# Designing an antibody against RlpA

How can an antibody grip a surface where much of what is on offer is loop backbone and polar side chains? Such groups are already well served by water, so a binder has to replace that water with well-placed partners. This is the problem posed by a site on RlpA, a probable endolytic peptidoglycan transglycosylase from Bacteroidota, where polar and charged residues lie among a few hydrophobic ones.

Target sequence: MKKWLPILICSVLAFIGSLAQSQKNGGGKKEVIYKKEGIASYYGGKFNGRVMANGQKFDEKKLTAAHNSLSLGTWVRVSNLRNKKSVIVQITDRMHHKNKRLIDVSKEAARKLGFLKKGVTKVRVEVVENP

Starting antibody Fv: VH: QVQLQQSGAELARPGASVKLSCKATGYTFTKYAMQWVKQRPGQGMEWIGAIDPKDGSTRYTQKFKGKATLTADKSSSTAFMQLRSLASEDSAVYYCARSFNDYLNGPLHYWGQGTTLTVSS VL: QAVVTQESALTTSPGETVTLTCRSSTGAVTAGHDPNWVQEKPDHLFTGLIGGPALRLPGVPARFSGSLIGDKAALTITGAQTEDEAIYFCALLYGQTWVFGGGTKLTVL

Here is the predicted structure of the unmutated complex.
């Protein structure tokens, strides 16, 4: 398990993550069911093939993520707030309950989001309808 | 707009079989799993199983293996549950419920109105 | 095997906050149990409310929220309304299958 803790993450999370709320439909086309900002990381390579919370084996080449508040099977758009890239992933797994990150994505998702080298980034997570 | 319309009440004799239907409208049928639940007075609610209409894969609670058979017809957007070897304990209201996602055990979001099955001698 | 336990009945008043709980016989309820909450209104009118543990499903009023509190899953109704009078079931995932609680009858007077 990779163990790094960006020292500056805590101050950013305190302002954004605590305001997650249900959104009222204001006459737009889509109901906002869930929208929250926080820190993302990605699975290390040693986790490839381990059984996820959904009972299937983790495959780092698939677009999946771990999240502790959304039901397994939920589809989300993850947007990298540093570079504006986004990707749609399915929630397949859980993180340790003491983990303060919002979401851990697969390596392929981190590649598409452009943060493999940095290892972490600030993201927005939004529930979307099934693709 | 999502609607699950279940077939009407059934009366059957012990030993018979019955096939219940759940017609789905208002969404893309193959993108969401369909689950089935049994409700009897005093026995609470029991999860029977689920089907993925995309590929026909199923999952059942052990109690219902051999009792229930789940199928789906993509062309009519209809899920079916066949119950065989009916006995008095099969008398219940049976519900279909659509998952919020493509998981066989996803959140139980939209429900049909239920089909009452009465098994009497 | 696993037993899911809920309060049999609760009474509240319009405008009050009420919390229903859902307990597992196997130990603490976790996010892995994927707790779900479902509302039954008269004549078998079922609607899913919460997908676990905190996702409010589409179409569900904002006064409904889900959480984990201590060793239990919880459904909180903030500012209860008279139309919230209903039976509320929780379901917990054990492995690959759901187990339902016995339901809580909520009365709003």
């Amino acid at each position: 398990m990779k163990k790094w803790l960006p020292i500056l993450i805590c101050s950013v999370l305190a302002f954004i993550g605590s305001l997650a709320q249900s959104q009222k439909n204001g006459g737009g086309k889509k109901e906002v069911i869930y929208k929250k900002e926080g820190i993302a990381s990605y699975y290390g390579g040693k986790f490839n093939g381990r059984v996820m919370a959904n009972g299937q084996k983790f495959d780092e080449k698939k677009l999946t993520a771990a999240h502790n508040s959304l039901s397994l099977g939920t589809w989300v758009r993850v947007s990298n707030l540093r570079n504006k890239k986004s990707v749609i992933v399915q929630i397949t797994d859980r993180m340790h309950h003491k983990n303060k990150r919002l979401i851990d994505v697969s390596k392929e998702a981190a590649r598409k989001l452009g943060f493999l080298k940095k290892g972490v980034t600030k993201v927005r997570v939004e529930v979307v309808e099934n693709p | 707009q999502v609607q699950l319309q279940q077939s009407g009440a059934e009366l059957a004799r012990p030993g018979a079989s019955v096939k219940l239907s759940c017609k789905a409208t208002g969404y893309t049928f193959t993108k969401y799993a369909m689950q089935w639940v049994k409700q009897r007075p005093g026995q609470g609610m029991e999860w029977i199983g689920a089907i993925d209409p995309k590929d026909g894969s199923t999952r059942y609670t052990q109690k219902f293996k051999g009792k229930a058979t789940l199928t789906a017809d993509k062309s009519s957007s209809t899920a079916f549950m066949q119950l065989r070897s009916l006995a008095s304990e099969d008398s219940a209201v049976y519900y279909c419920a659509r998952s919020f996602n493509d998981y066989l055990n996803g959140p139980l979001h939209y429900w049909g109105q239920g089909t009452t099955l009465t098994v009497s001698s | 095997q696993a037993v899911v336990t809920q309060e049999s009945a609760l009474t509240t008043s319009p405008g009050e906050t009420v919390t229903l709980t859902c307990r597992s016989s196997t130990g603490a309820v976790t996010a892995g149990h994927d707790p779900n909450w479902v509302q039954e209104k008269p004549d078998h009118l079922f609607t899913g409310l919460i997908g676990g543990p905190a996702l409010r499903l589409p179409g569900v009023p904002a006064r409904f929220s889900g959480s984990l509190i201590g060793d239990k899953a919880a459904l909180t109704i903030t500012g209860a309304q008279t139309e919230d009078e209903a039976i509320y079931f929780c379901a917990l995932l054990y492995g690959q299958t759901w187990v339902f609680g016995g339901g809580t009858k909520l009365t709003v007077l």

Every structure and every verdict on binding here comes from computation, and none from experiment. Antibody residues are marked VH or VL and numbered sequentially along each chain, not by an antibody numbering scheme. Residues without a chain label belong to the target. Each mutant is built on and compared with the baseline, the best design so far.

## 1. VH D102Y

VH D102, in CDR-H3, hydrogen bonds to the target's Q90. What happens with a tyrosine in its place?

Result: The mutant ranks far worse, and the starting design remains the baseline. No reliable binding arrangement emerges, so there are no new contacts to read. Tyrosine can form hydrogen bonds too, but its ring is probably too bulky, and its hydroxyl too far out, to take over from aspartate.

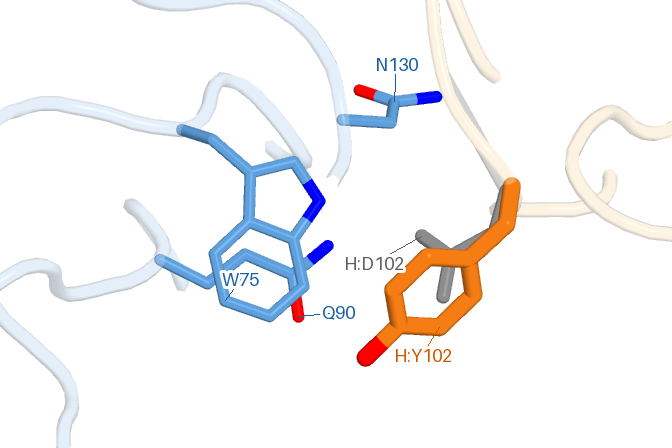
VH D102Y, overlaid on the baseline pose near W75, Q90 and N130, with the old side chain in gray, the new one in orange and target residues in blue. In every panel, a dashed line is a polar contact in that particular model; a bond that most other predictions lack is treated as absent in the text.

## 2. VL D34F

VL D34, in CDR-L1, rests against S71, hydrogen bonds to the backbone of L72 and forms a salt bridge with R94. How does phenylalanine fare here?

Result: The predicted effect is strongly negative, and the swap is dropped. The complex cannot be modelled with confidence. A nonpolar ring can supply neither the hydrogen bond nor the counter-charge, which likely leaves both target groups short of a partner.

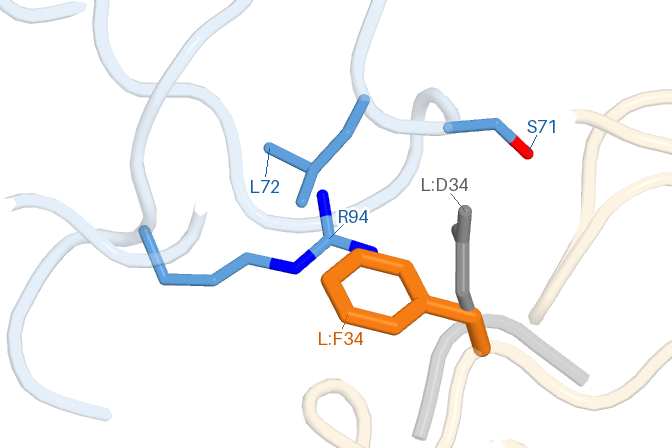
VL D34F beside S71, L72 and R94.

## 3. VL G52S

VL G52, in CDR-L2, makes a backbone-to-backbone hydrogen bond with S71. What does adding a small serine side chain do?

Result: This mutant is far inferior by the score and is set aside. Its placement on the target is uncertain. Serine has the same backbone bonding groups, so the likely trouble is a lack of room, or a loop shape that only glycine adopts easily.

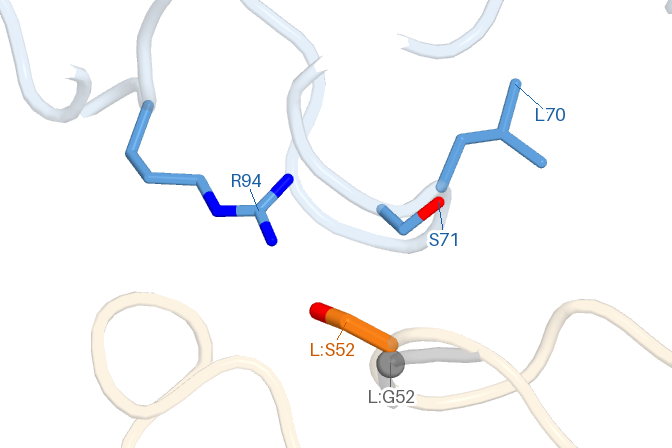
VL G52S, overlaid on the baseline pose near L70, S71 and R94.

## 4. VL G51N

The neighbouring framework residue, VL G51, only grazes S69 and S71. What if it becomes asparagine, which can donate and accept hydrogen bonds?

Result: The mutant is predicted to bind much more weakly, so the glycine stays. No dependable pose is found. Sparse contact need not mean spare space: a side chain here may obstruct the close approach of the two backbones.

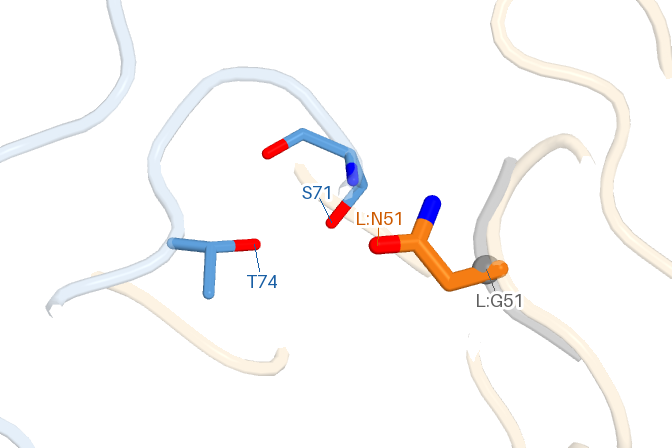
VL G51N, overlaid on the baseline pose near S71 and T74.

## 5. VH Y32I

VH Y32, in CDR-H1, lies against N130. How does a branched aliphatic side chain compare with the aromatic one?

Result: The two rank about level, and the baseline is unchanged. VH I32 still touches N130, while the antibody moves and VH K31 loses its packing against P131. The tyrosine ring appears dispensable for this contact.

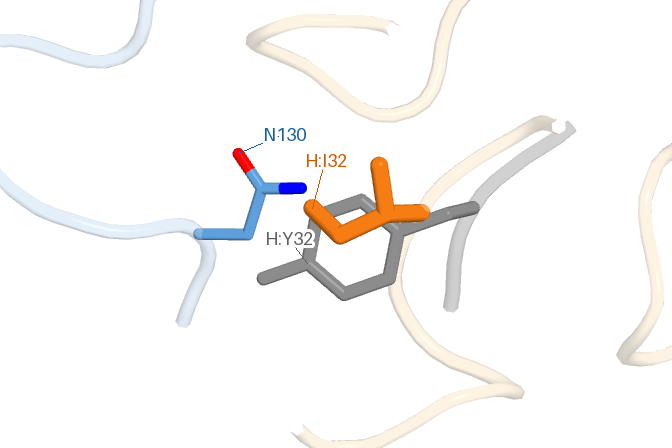
VH Y32I next to N130.

## 6. VH P107L/VL G51E

VH P107, in CDR-H3, sits against S71, and VL G51 brushes S69 and S71. What follows from swapping them for leucine and glutamate together?

Result: The pair ranks far worse and is discarded, with no trustworthy model of the complex. Since asparagine at VL 51 is very costly on its own, glutamate could account for the loss. The leucine's share cannot be separated out.

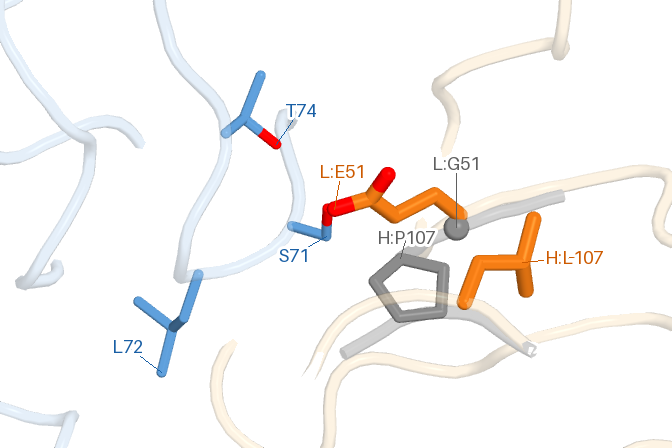
VH P107L/VL G51E, overlaid on the baseline pose near S71, L72 and T74.

## 7. VH D102N

Back at VH D102, the partner of Q90, what happens if the side chain keeps its size but loses its charge?

Result: The mutant is predicted to bind much more tightly and becomes the baseline. VH N102 keeps the hydrogen bond to Q90, and the antibody settles into a different position. That shared bond does not itself explain the gain. Plausibly, a neutral amide costs less to pull out of water than a carboxylate with no salt-bridge partner. Together with the tyrosine swap, this suggests a preference for a compact, uncharged polar group.

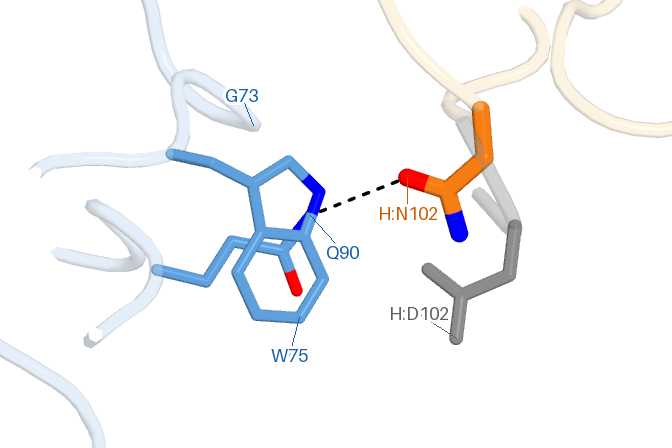
VH D102N with G73, W75 and Q90.

## 8. VL A31T

In the new baseline, VL A31 of CDR-L1 touches N68 and R94, and its backbone hydrogen bonds to R94. How does threonine behave here?

Result: The predicted effect is negative, so alanine is retained. VL T31 preserves both interactions with R94, but the pose changes and the N68 contact disappears. The branched side chain may keep the loop from sitting as close.

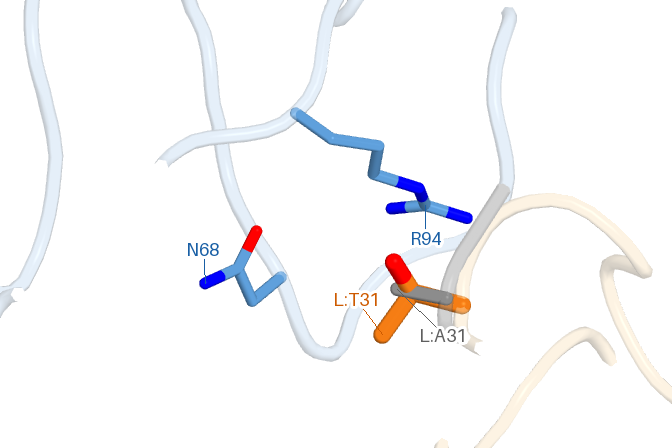
VL A31T with N68 and R94.

## 9. VH K31R/VL P53L

VH K31, in CDR-H1, touches P131 and makes a backbone hydrogen bond to N130. VL P53, in CDR-L2, lies against S69. What do arginine and leucine do in their places?

Result: The mutant is far inferior by the score, and neither swap is kept. VH R31 retains the N130 bond and hydrogen bonds to the backbone of P131, while VL L53 scarcely reaches S69. The antibody repositions, bringing VL A54 against Y34 and VL L55 against V127. It loses the backbone bonds from VL A54 to S69 and from VH F100 to N130, along with the packing of VL A31 against R94. Proline may be holding CDR-L2 in shape, although neither swap is tested alone.

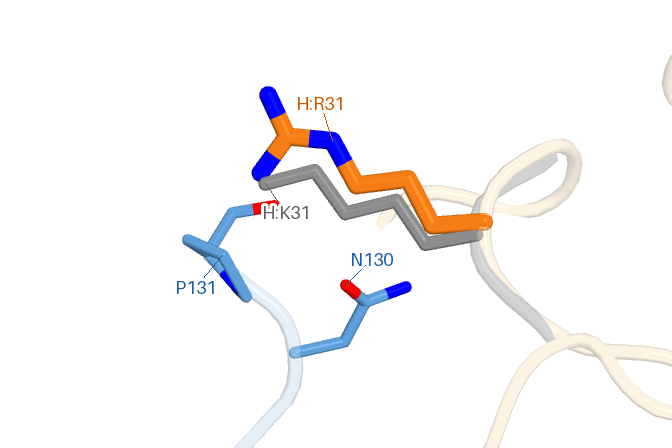
VH K31R near N130 and P131, with the baseline antibody overlaid on the mutant's pose.

## 10. VH F100M

VH F100, in CDR-H3, leans on V127 and hydrogen bonds to N130 through its backbone. What changes with methionine, also hydrophobic but more flexible?

Result: The mutant ranks worse, and phenylalanine stays. The backbone bond survives, but the V127 contact is gone. A broad, rigid ring probably covers this hydrophobic spot better than a slender chain.

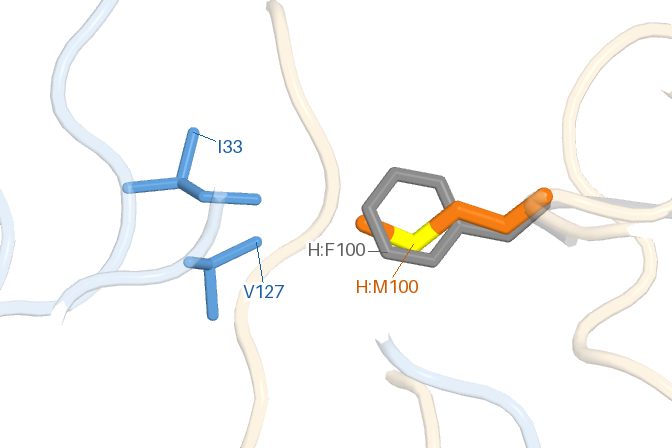
VH F100M near I33 and V127, with the baseline antibody overlaid on the mutant's pose.

## 11. VH K31L/VL P58E

VH K31 engages N130 and P131, while VL P58, in CDR-L2, rests on I33. What comes of making the first hydrophobic and the second acidic?

Result: Binding is predicted to be weaker, and the baseline stands. VH L31 still touches P131 but lacks the backbone bond to N130, and VL E58 makes only faint contact with I33. Glutamate is a poor chemical match for isoleucine, but either swap could be responsible.

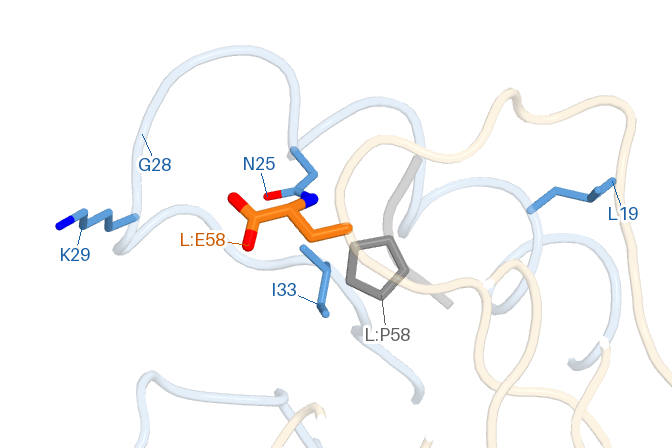
VL P58E with I33 and the nearby L19, N25, G28 and K29.

## 12. VH Y32H/VL G32R

VH Y32 lies against N130, and VL G32, in CDR-L1, only skims R94. How do histidine and arginine fare at these positions?

Result: The mutant is superior by the score, and both swaps join VH D102N in the baseline. VH H32 hydrogen bonds to N130. VL R32 lies along A53 and R94 and forms a salt bridge with D93. Nearby, VL D34 gains contact with L72, and the backbones of VL G51 and VL G52 each add a hydrogen bond to S71. Both new side chains find complementary polar partners, so either or both may contribute.

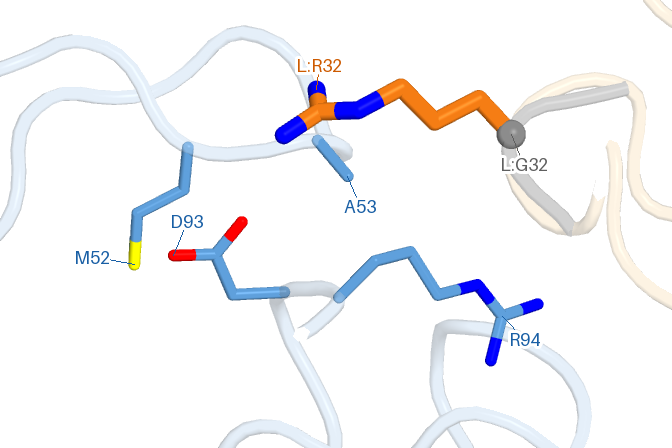
VL G32R with M52, A53, D93 and R94.

## 13. VL D34E/VL L55I

VL D34 now touches S71 and L72, bonds to the L72 backbone and pairs with R94. VL L55, in CDR-L2, rests against L70. What is the effect of lengthening the acid by one carbon and moving the leucine's branch point?

Result: The predicted effect is strongly negative, and both swaps are rejected. VL E34 keeps its interactions with L72 and R94 but leaves S71, while VL I55 touches I33 as well as L70. Elsewhere, the salt bridge from VL R32 to D93 is lost, as are the backbone bonds from VL A31 to R94 and from VL G51 to S71. The longer acid may push this network out of register, though the isoleucine could also play a part.

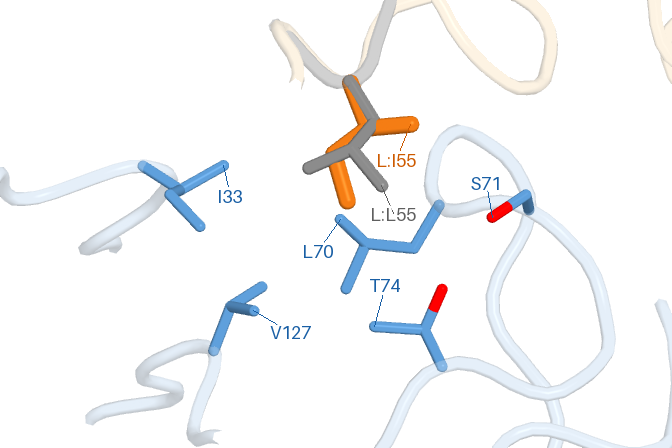
VL L55I among I33, L70, S71, T74 and V127, with the baseline antibody overlaid on the mutant's pose.

## 14. VL L57I

VL L57, in CDR-L2, has only marginal contact with E31. Does it matter if it becomes isoleucine?

Result: The mutant ranks worse, so leucine remains. VL I57 has no consistent contact with the target. So small a change in contacts does not account for the drop; an effect on loop shape is one possibility.

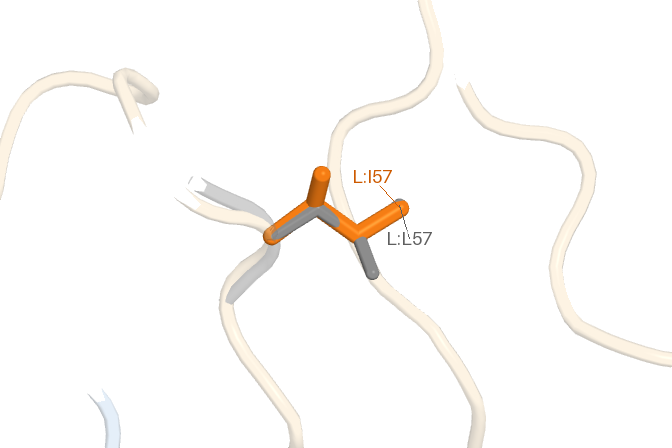
VL L57I, with the baseline antibody overlaid on the mutant's pose and no target residue close enough to show.

## The best design

The best design is mutant 12, which carries VH Y32H/VH D102N/VL G32R. It ranks far better than the starting antibody, and its interface is predicted with confidence.

Final antibody Fv: VH: QVQLQQSGAELARPGASVKLSCKATGYTFTKHAMQWVKQRPGQGMEWIGAIDPKDGSTRYTQKFKGKATLTADKSSSTAFMQLRSLASEDSAVYYCARSFNNYLNGPLHYWGQGTTLTVSS VL: QAVVTQESALTTSPGETVTLTCRSSTGAVTARHDPNWVQEKPDHLFTGLIGGPALRLPGVPARFSGSLIGDKAALTITGAQTEDEAIYFCALLYGQTWVFGGGTKLTVL

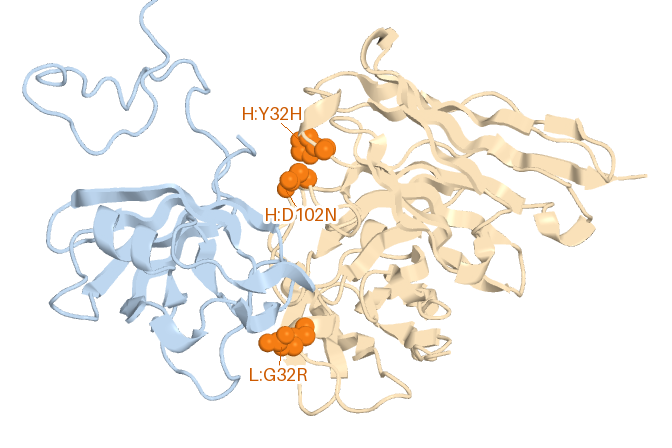
The final complex, with the target in pale blue, the antibody in pale orange and the side chains that differ from the start as orange spheres.

## What this target wants from a binder

The predictions favor a close backbone fit along the target's S69 to L72 loop. Keep glycine at VL 51 and VL 52, and preserve the backbone bond from VL A54 to S69. The prolines at VL 53 and VH 107 also meet this loop, though each is swapped only as part of a pair.

Around D93 and R94, the favored arrangement uses complementary charges: a short acid at VL 34 and arginine at VL 32, beside a small alanine at VL 31. Opposite Q90, the predictions prefer compact, neutral asparagine at VH 102, the largest gain seen. Its neighbours VH N101 and VH Y103 engage N54, L72, G73 and Q90 but are untested. At N130, VH 32 accepts varied side chains, with histidine supplying a hydrogen bond.

The modelled hydrophobic contacts come from an aromatic ring at VH 100 against V127, VL L55 against L70 and VL P58 against I33. Avoid bulk or negative charge at VH 102, a nonpolar ring at VL 34, and side chains on the two glycines facing S71. Treat conservative swaps with caution too, since even leucine to isoleucine at the edge of this interface is predicted to weaken binding.